# Fitting a nanobody to a surface of rings and acids

Exposed aromatic and aliphatic side chains favor being covered, while acidic ones are costly to take out of water unless they find a polar partner. This site, on a purple acid phosphatase N-terminal domain-containing protein from Paenibacillus, mixes both kinds across its strands and loops, and a nanobody has to accommodate them together.

Target sequence: MAKDDYGNYVKSEVYKFTTLSLSEPLIITGVQAYSTGTTFTKFEWSTNHNATSALYFGVDPLNLDQTAITVEDGGTLHLAYADQLTPGTTYYYQVVAKDDYGNYVKSEVYKFTTLTENK

Starting nanobody: QVQLQESGGGLVQPGGSLRLSCAASGDFPSIKVEGWYRQSPGKQRELVATIFIASDGDHVYSVKGRFTISRENAKNAWYLQMNSLKPEDTGVYYCHAKRRNLPVSWGQGTQVTVSS

All structures and binding effects described here come from computation, and none has been measured. Numbering runs sequentially along each chain, with no antibody scheme. Each mutant is built on and compared with the parent sequence, meaning the best design so far.

At the start, the binder's CDR2 loop lies against target F40, Y81 and D83. Binder K32 in CDR1 and R100 in CDR3 each touch target I69 and form a salt bridge with D83, while framework residues reach target N50, E72 and L79, among others.

## The end of CDR3

The first mutant combines P103R and V104N, and predicted affinity increases. Position 103 has no persistent target contact as either proline or arginine, and position 104 gives up a faint touch on target V71. The differences lie elsewhere: binder K98 gains a hydrogen bond to the backbone of target T70 and binder L102 settles against I69, while binder K32, V33 and Y37 each lose some packing. The changes may work by reshaping CDR3, though neither can be credited alone. Both enter the parent sequence.

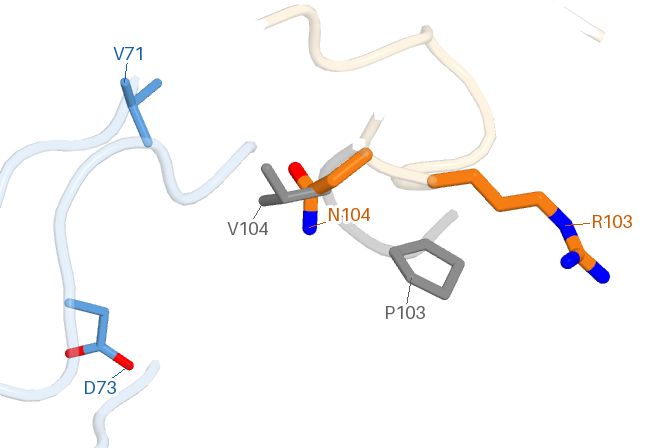
Binder changes P103R and V104N are shown with target V71 and D73, with old side chains in gray, new ones in orange and target residues in blue. Each close-up shows one of several predicted models, with close polar atoms joined by dashes; a bond that most other predictions lack is treated as absent in the text.

## CDR1 and CDR2 around target F40 and D83

With K32P and A54F, predicted affinity decreases sharply. In the parent sequence, binder K32 pairs with target D83, and the small A54 rests against target F40. The mutant cannot be placed reliably on the target, so its contacts are unknown. Proline removes the charge and constrains the backbone, and phenylalanine may be too large for the space alanine occupies.

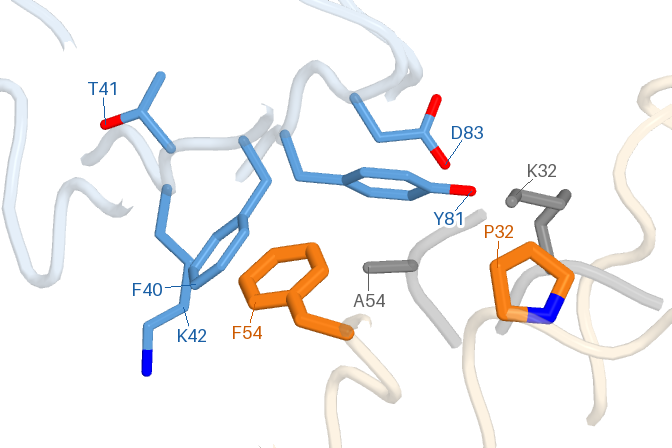
Binder changes K32P and A54F appear with target F40, K42, Y81 and D83.

K32R with S55G brings a large decrease in predicted affinity. Arginine preserves the salt bridge to target D83. Binder S55, however, had hydrogen bonded to D83 through both backbone and side chain and touched Q84, whereas glycine only grazes target F40 and D83. The nanobody shifts, and its D56 loses a hydrogen bond to target T39. Losing the serine's bonds is a plausible cause, although the arginine may also contribute.

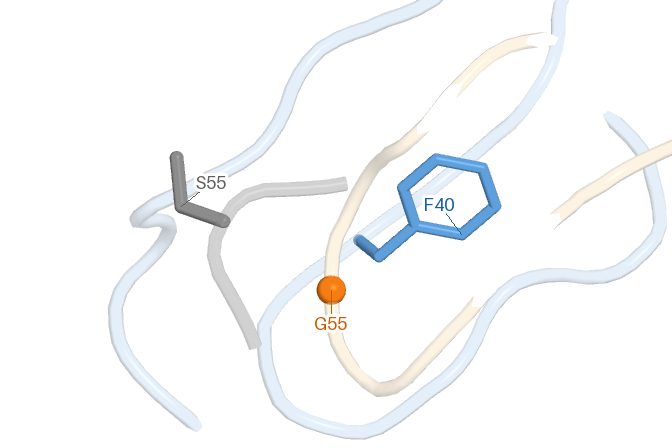
S55G is shown near target F40, with the old binder laid onto the new pose.

Pairing F52V with D56N makes predicted affinity fall steeply. The ring of binder F52 had lain against target Y81 and D83, while binder D56 bonded to T39 and touched F40. No dependable binding arrangement emerges for the mutant. Valine probably lacks the reach and flat surface of the ring, and asparagine changes both the charge and the hydrogen bonding at position 56.

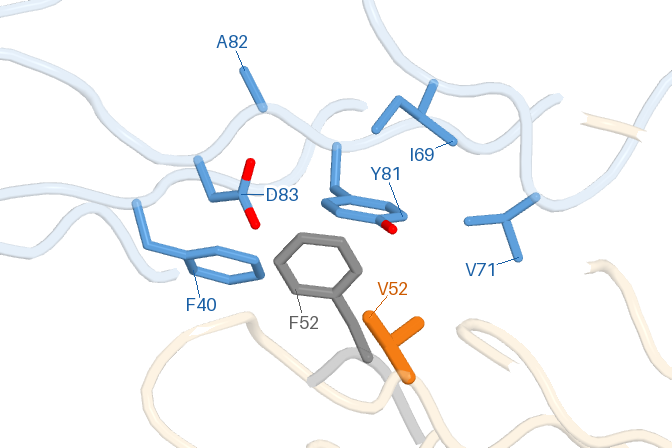
Binder change F52V is drawn with target residues including F40, V71, Y81 and D83.

The next mutant carries S55K and D56S, and its predicted affinity is far lower. These changes replace adjacent binder residues that hydrogen bond to target D83 and T39, and the resulting complex is too uncertain to read. Lysine might seem a natural partner for D83, but a long, flexible side chain may be unable to reproduce the close geometry of serine.

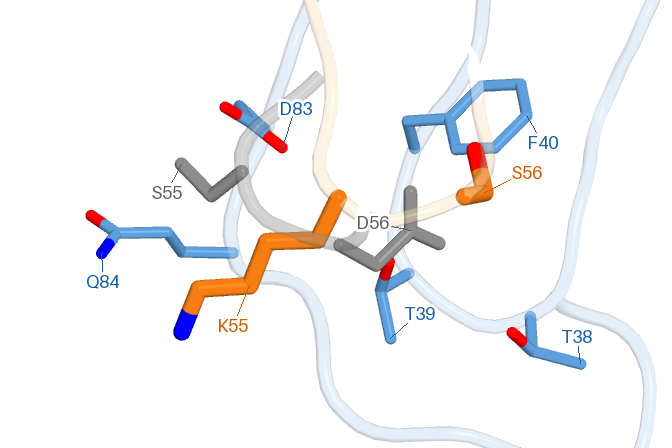
S55K and D56S are shown with target T39, F40, D83 and Q84, with the mutant laid onto the earlier design's pose.

When K32H accompanies F52Y, predicted affinity decreases greatly. Histidine is shorter than lysine and mostly neutral, making it an unlikely substitute in the salt bridge to target D83. Tyrosine adds a hydroxyl to the ring that sat against target Y81 and D83, and that group needs room and a partner. Both explanations are inferences, since the mutant has no trustworthy placement.

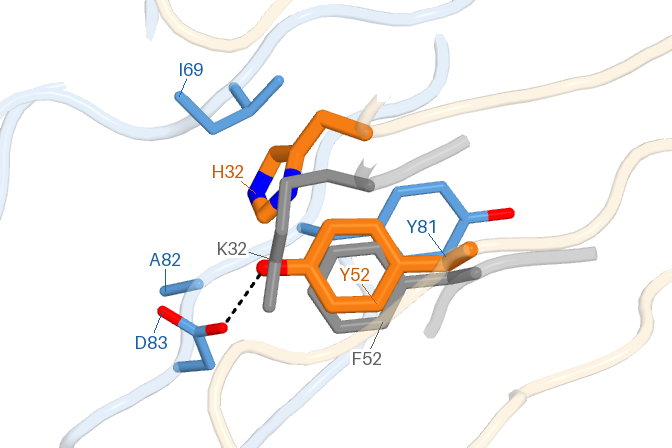
Binder changes K32H and F52Y appear beside target I69, Y81, A82 and D83.

## The surface around target V71 and Y81

With V33F and I53L, predicted affinity increases. Binder V33 touched only target V71, but phenylalanine spans I69, T70, V71 and Y81, a largely nonpolar patch that suits a broad ring. Binder I53 only brushed target D83, whereas L53 makes a backbone hydrogen bond to Y81.

The nanobody also shifts. Its K32 trades the salt bridge with target D83 for packing against I69 and Y81 and a backbone hydrogen bond to Y81. Binder F52 leaves target D83, and binder D56 loses its bond to T39. Fuller coverage of the nonpolar patch may outweigh these losses, though the two changes are not tested separately. Both are carried forward.

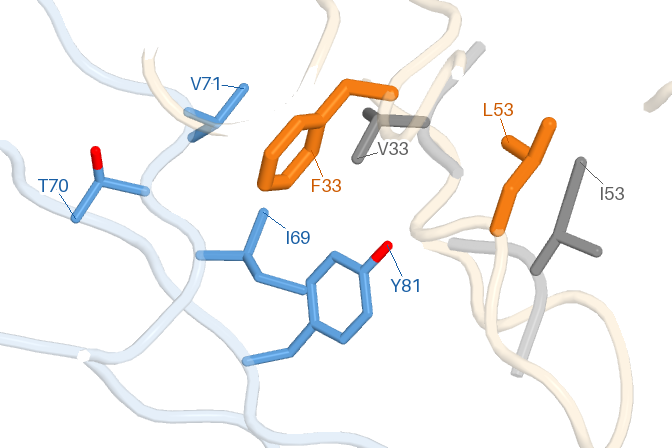
Binder changes V33F and I53L are shown with target I69, T70, V71 and Y81.

On this parent sequence, F52Y and A54N cause a steep decrease in predicted affinity. Binder F52 had been surrounded by target F40, K42, L79, A80 and Y81, with binder A54 against F40 and Y81. Both replacements add bulk and polarity to what looks like a snug fit, which may be why no reliable complex is predicted.

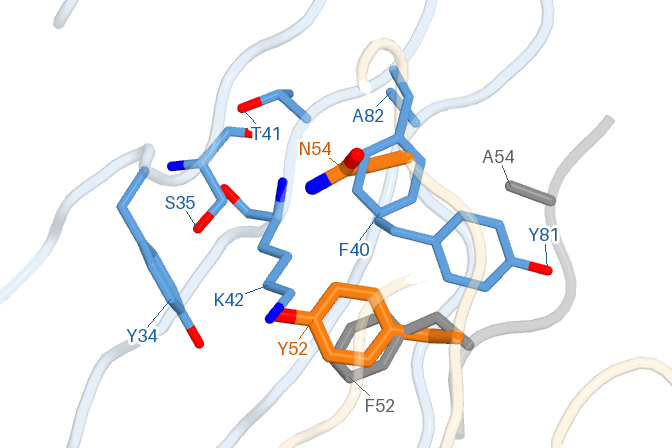
F52Y and A54N appear with target residues including Y34, F40, K42 and Y81, with the mutant laid onto the earlier design's pose.

F52L together with S55R lowers predicted affinity by a wide margin. The mutant's position on the target is unresolved, leaving only the old contacts as a guide. Leucine keeps position 52 hydrophobic but offers no aromatic face to the surface around target Y81. Arginine, like lysine earlier, puts a long cation where a compact serine had bonded to target D83.

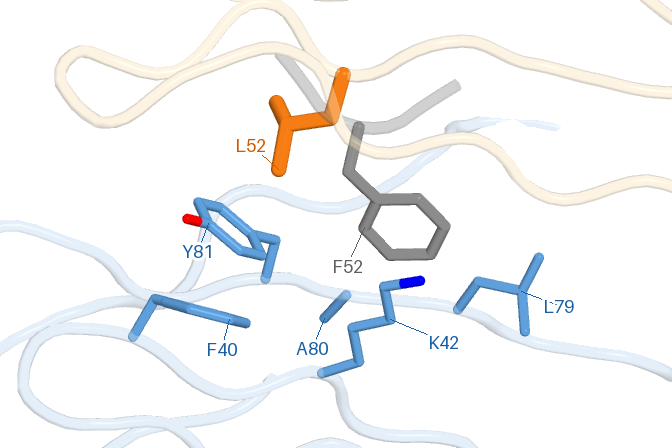
Binder change F52L is drawn with target F40, K42, L79, A80 and Y81.

For F33V with N101W, predicted affinity decreases. Returning to valine shrinks the contact at position 33 to target V71 alone, and binder K32 no longer leans on Y81. Binder N101 had hydrogen bonded to the backbone and side chain of target T70, while tryptophan finds no lasting partner. The result fits a useful role for F33, but the simultaneous loss at position 101 prevents a clean assignment.

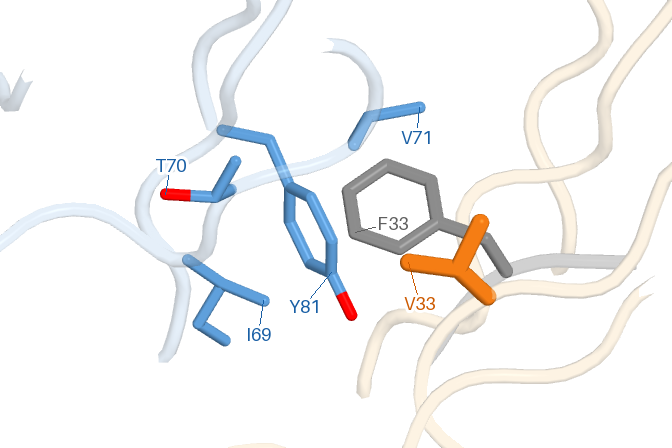
Binder change F33V is shown with target I69, T70, V71 and Y81.

## CDR3 and the edges of the interface

Combining H59W and K98Q produces a large drop in predicted affinity. In the parent sequence, binder H59 in CDR2 rests on target F40, and K98 in CDR3 lies along target T70 and V71. The mutant yields no credible binding geometry. Tryptophan could crowd F40, and glutamine removes a positive charge near the acidic target loop that holds E72 and D73.

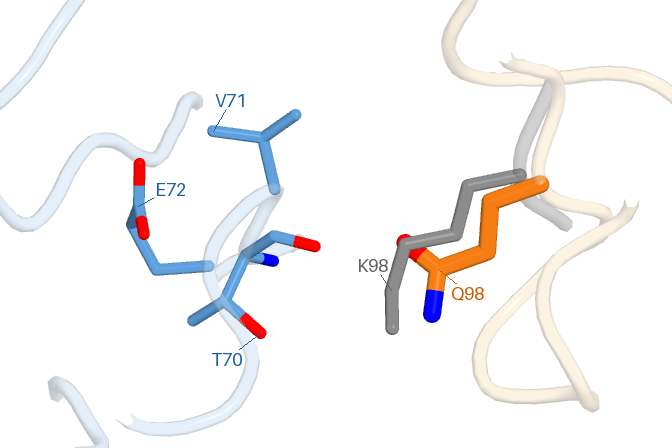
K98Q appears with target T70, V71 and E72, with the mutant laid onto the earlier design's pose.

Combining S30D and L102R produces an increase in predicted affinity. Neither position holds a stable target contact before or after the change. Elsewhere, binder N104 gains a hydrogen bond to the backbone of target E72, while binder N101 loses its bonds to T70. These contacts do not clearly explain the gain, which might reflect loop shape or longer-range electrostatics. Both changes join the parent sequence.

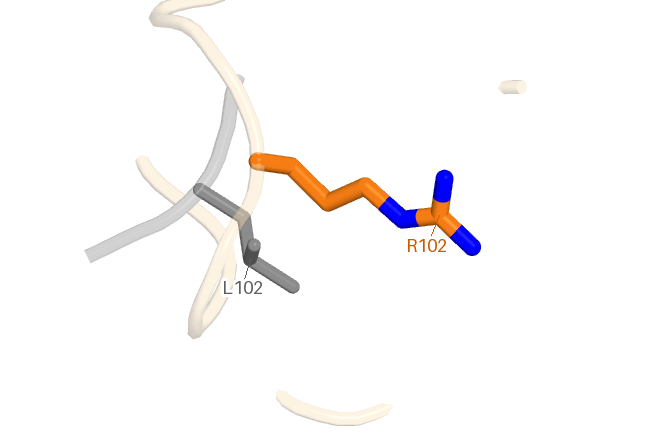
Binder change L102R is shown, with no target residue close enough to be drawn.

## Binder side chains beside target Y81

The mutant with F33G and F52L shows a sharp decrease in predicted affinity. It removes two rings that both touched target Y81, with binder F33 extending toward I69, T70 and V71, and binder F52 toward K42, L79 and A80. No firm placement remains. Glycine presumably leaves the first patch uncovered and loosens CDR1, while leucine may fill the second poorly.

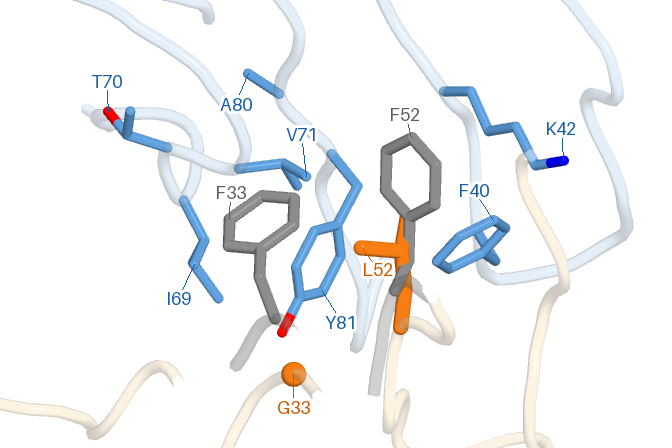
Binder changes F33G and F52L are drawn with target residues including K42, I69, V71 and Y81.

With F52H and A54I, predicted affinity again decreases steeply. Histidine keeps a ring where F52 met target K42, L79, A80 and Y81, but a smaller and more polar one. Isoleucine adds branched bulk where alanine fitted against target F40 and Y81. The new contacts cannot be determined. Every larger residue tried at position 54 fares badly, which suggests limited room, although each comes with another potentially disruptive change.

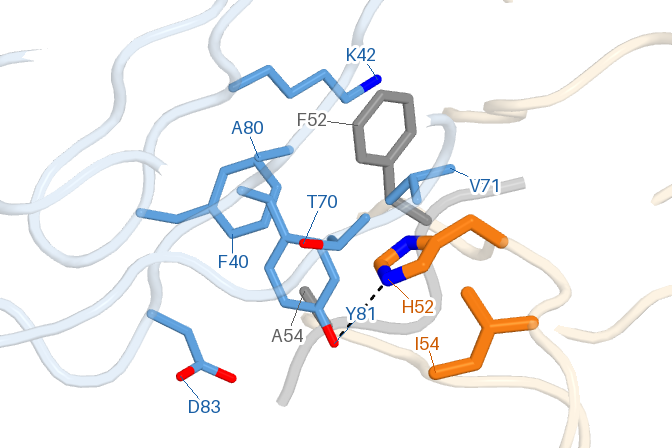
Binder changes F52H and A54I appear with target residues including F40, K42, A80 and Y81.

## CDR2 against the target loops

K32M and S55H together decrease predicted affinity greatly. Histidine keeps the hydrogen bonds to target D83, adds one to Q84 and packs against both. Methionine stays on target I69 but lacks the packing and backbone hydrogen bond that K32 made with Y81. Binder A54 also loses target Y81, and binder F52 loses L79. Extra contacts at the edge apparently do not compensate for a looser fit in the middle.

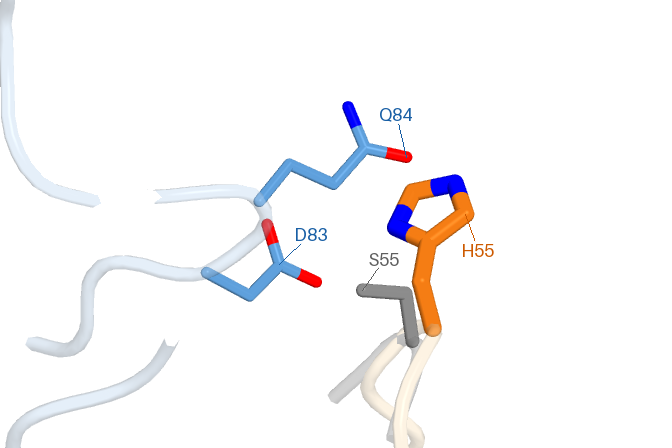
Binder change S55H is shown with target D83 and Q84.

D56E and N104Q each lengthen a side chain by one methylene, and predicted affinity falls sharply. Binder D56 had only skimmed target T39 and F40, whereas glutamate bonds to the first and packs against the second. Glutamine at position 104, however, loses the hydrogen bond to the backbone of target E72, and binder K32 loses its hold on I69 and Y81. Binder Y37 and L47 gain contacts with E72, but the losses seem to matter more.

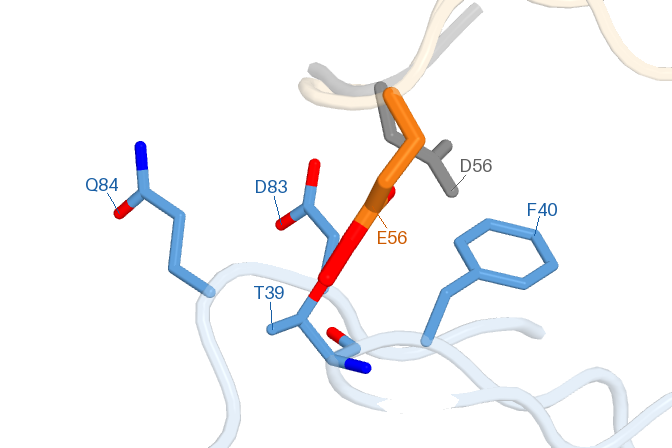
Binder change D56E is drawn with target T39, F40, D83 and Q84.

## The whole interface

The best design carries S30D, V33F, I53L, L102R, P103R and V104N. Its predicted affinity is far higher than that of the starting nanobody, and its interface is modelled with confidence.

Final sequence: QVQLQESGGGLVQPGGSLRLSCAASGDFPDIKFEGWYRQSPGKQRELVATIFLASDGDHVYSVKGRFTISRENAKNAWYLQMNSLKPEDTGVYYCHAKRRNRRNSWGQGTQVTVSS

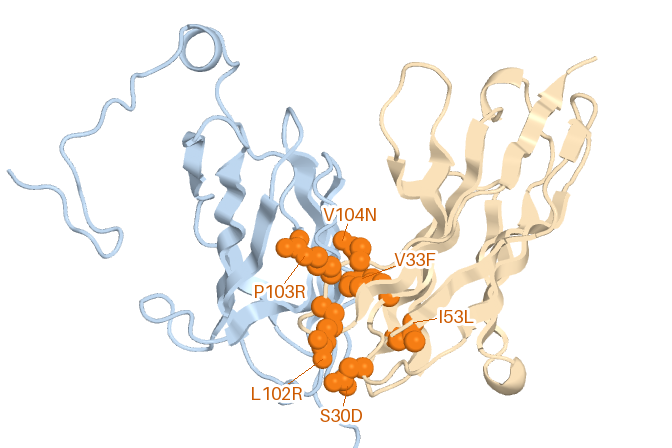
The whole final complex is shown with the target in pale blue, the binder in pale orange and the side chains that differ from the start as orange spheres.

The predictions favor a binder that surrounds target Y81 with close packing. Phenylalanine at binder position 33 covers target I69 through V71 as well as Y81, and phenylalanine at 52 covers K42 and L79 through Y81. Binder K32 and L53 add backbone hydrogen bonds to Y81, a small alanine at 54 fits against target F40 and Y81, and a compact serine at 55 bonds to D83.

Around this core, the favored design meets the target's acids with polar partners: binder K98 forms a salt bridge with E72, N104 bonds to the E72 backbone, and Y37 bonds to D73. Binder H59 lies against target F40 and K42, and binder L47 and Y61 cover L79. The charged residues introduced at binder positions 30, 102 and 103 are accommodated without steady contact.

The predictions argue against replacing binder F52, even with a similar residue, and against shrinking F33, enlarging A54 or exchanging K32, S55 or D56. Because every mutant pairs two changes, these cautions describe patterns and do not isolate single effects. Above all, the predictions disfavor gaining contacts at the rim at the expense of the fit around target Y81.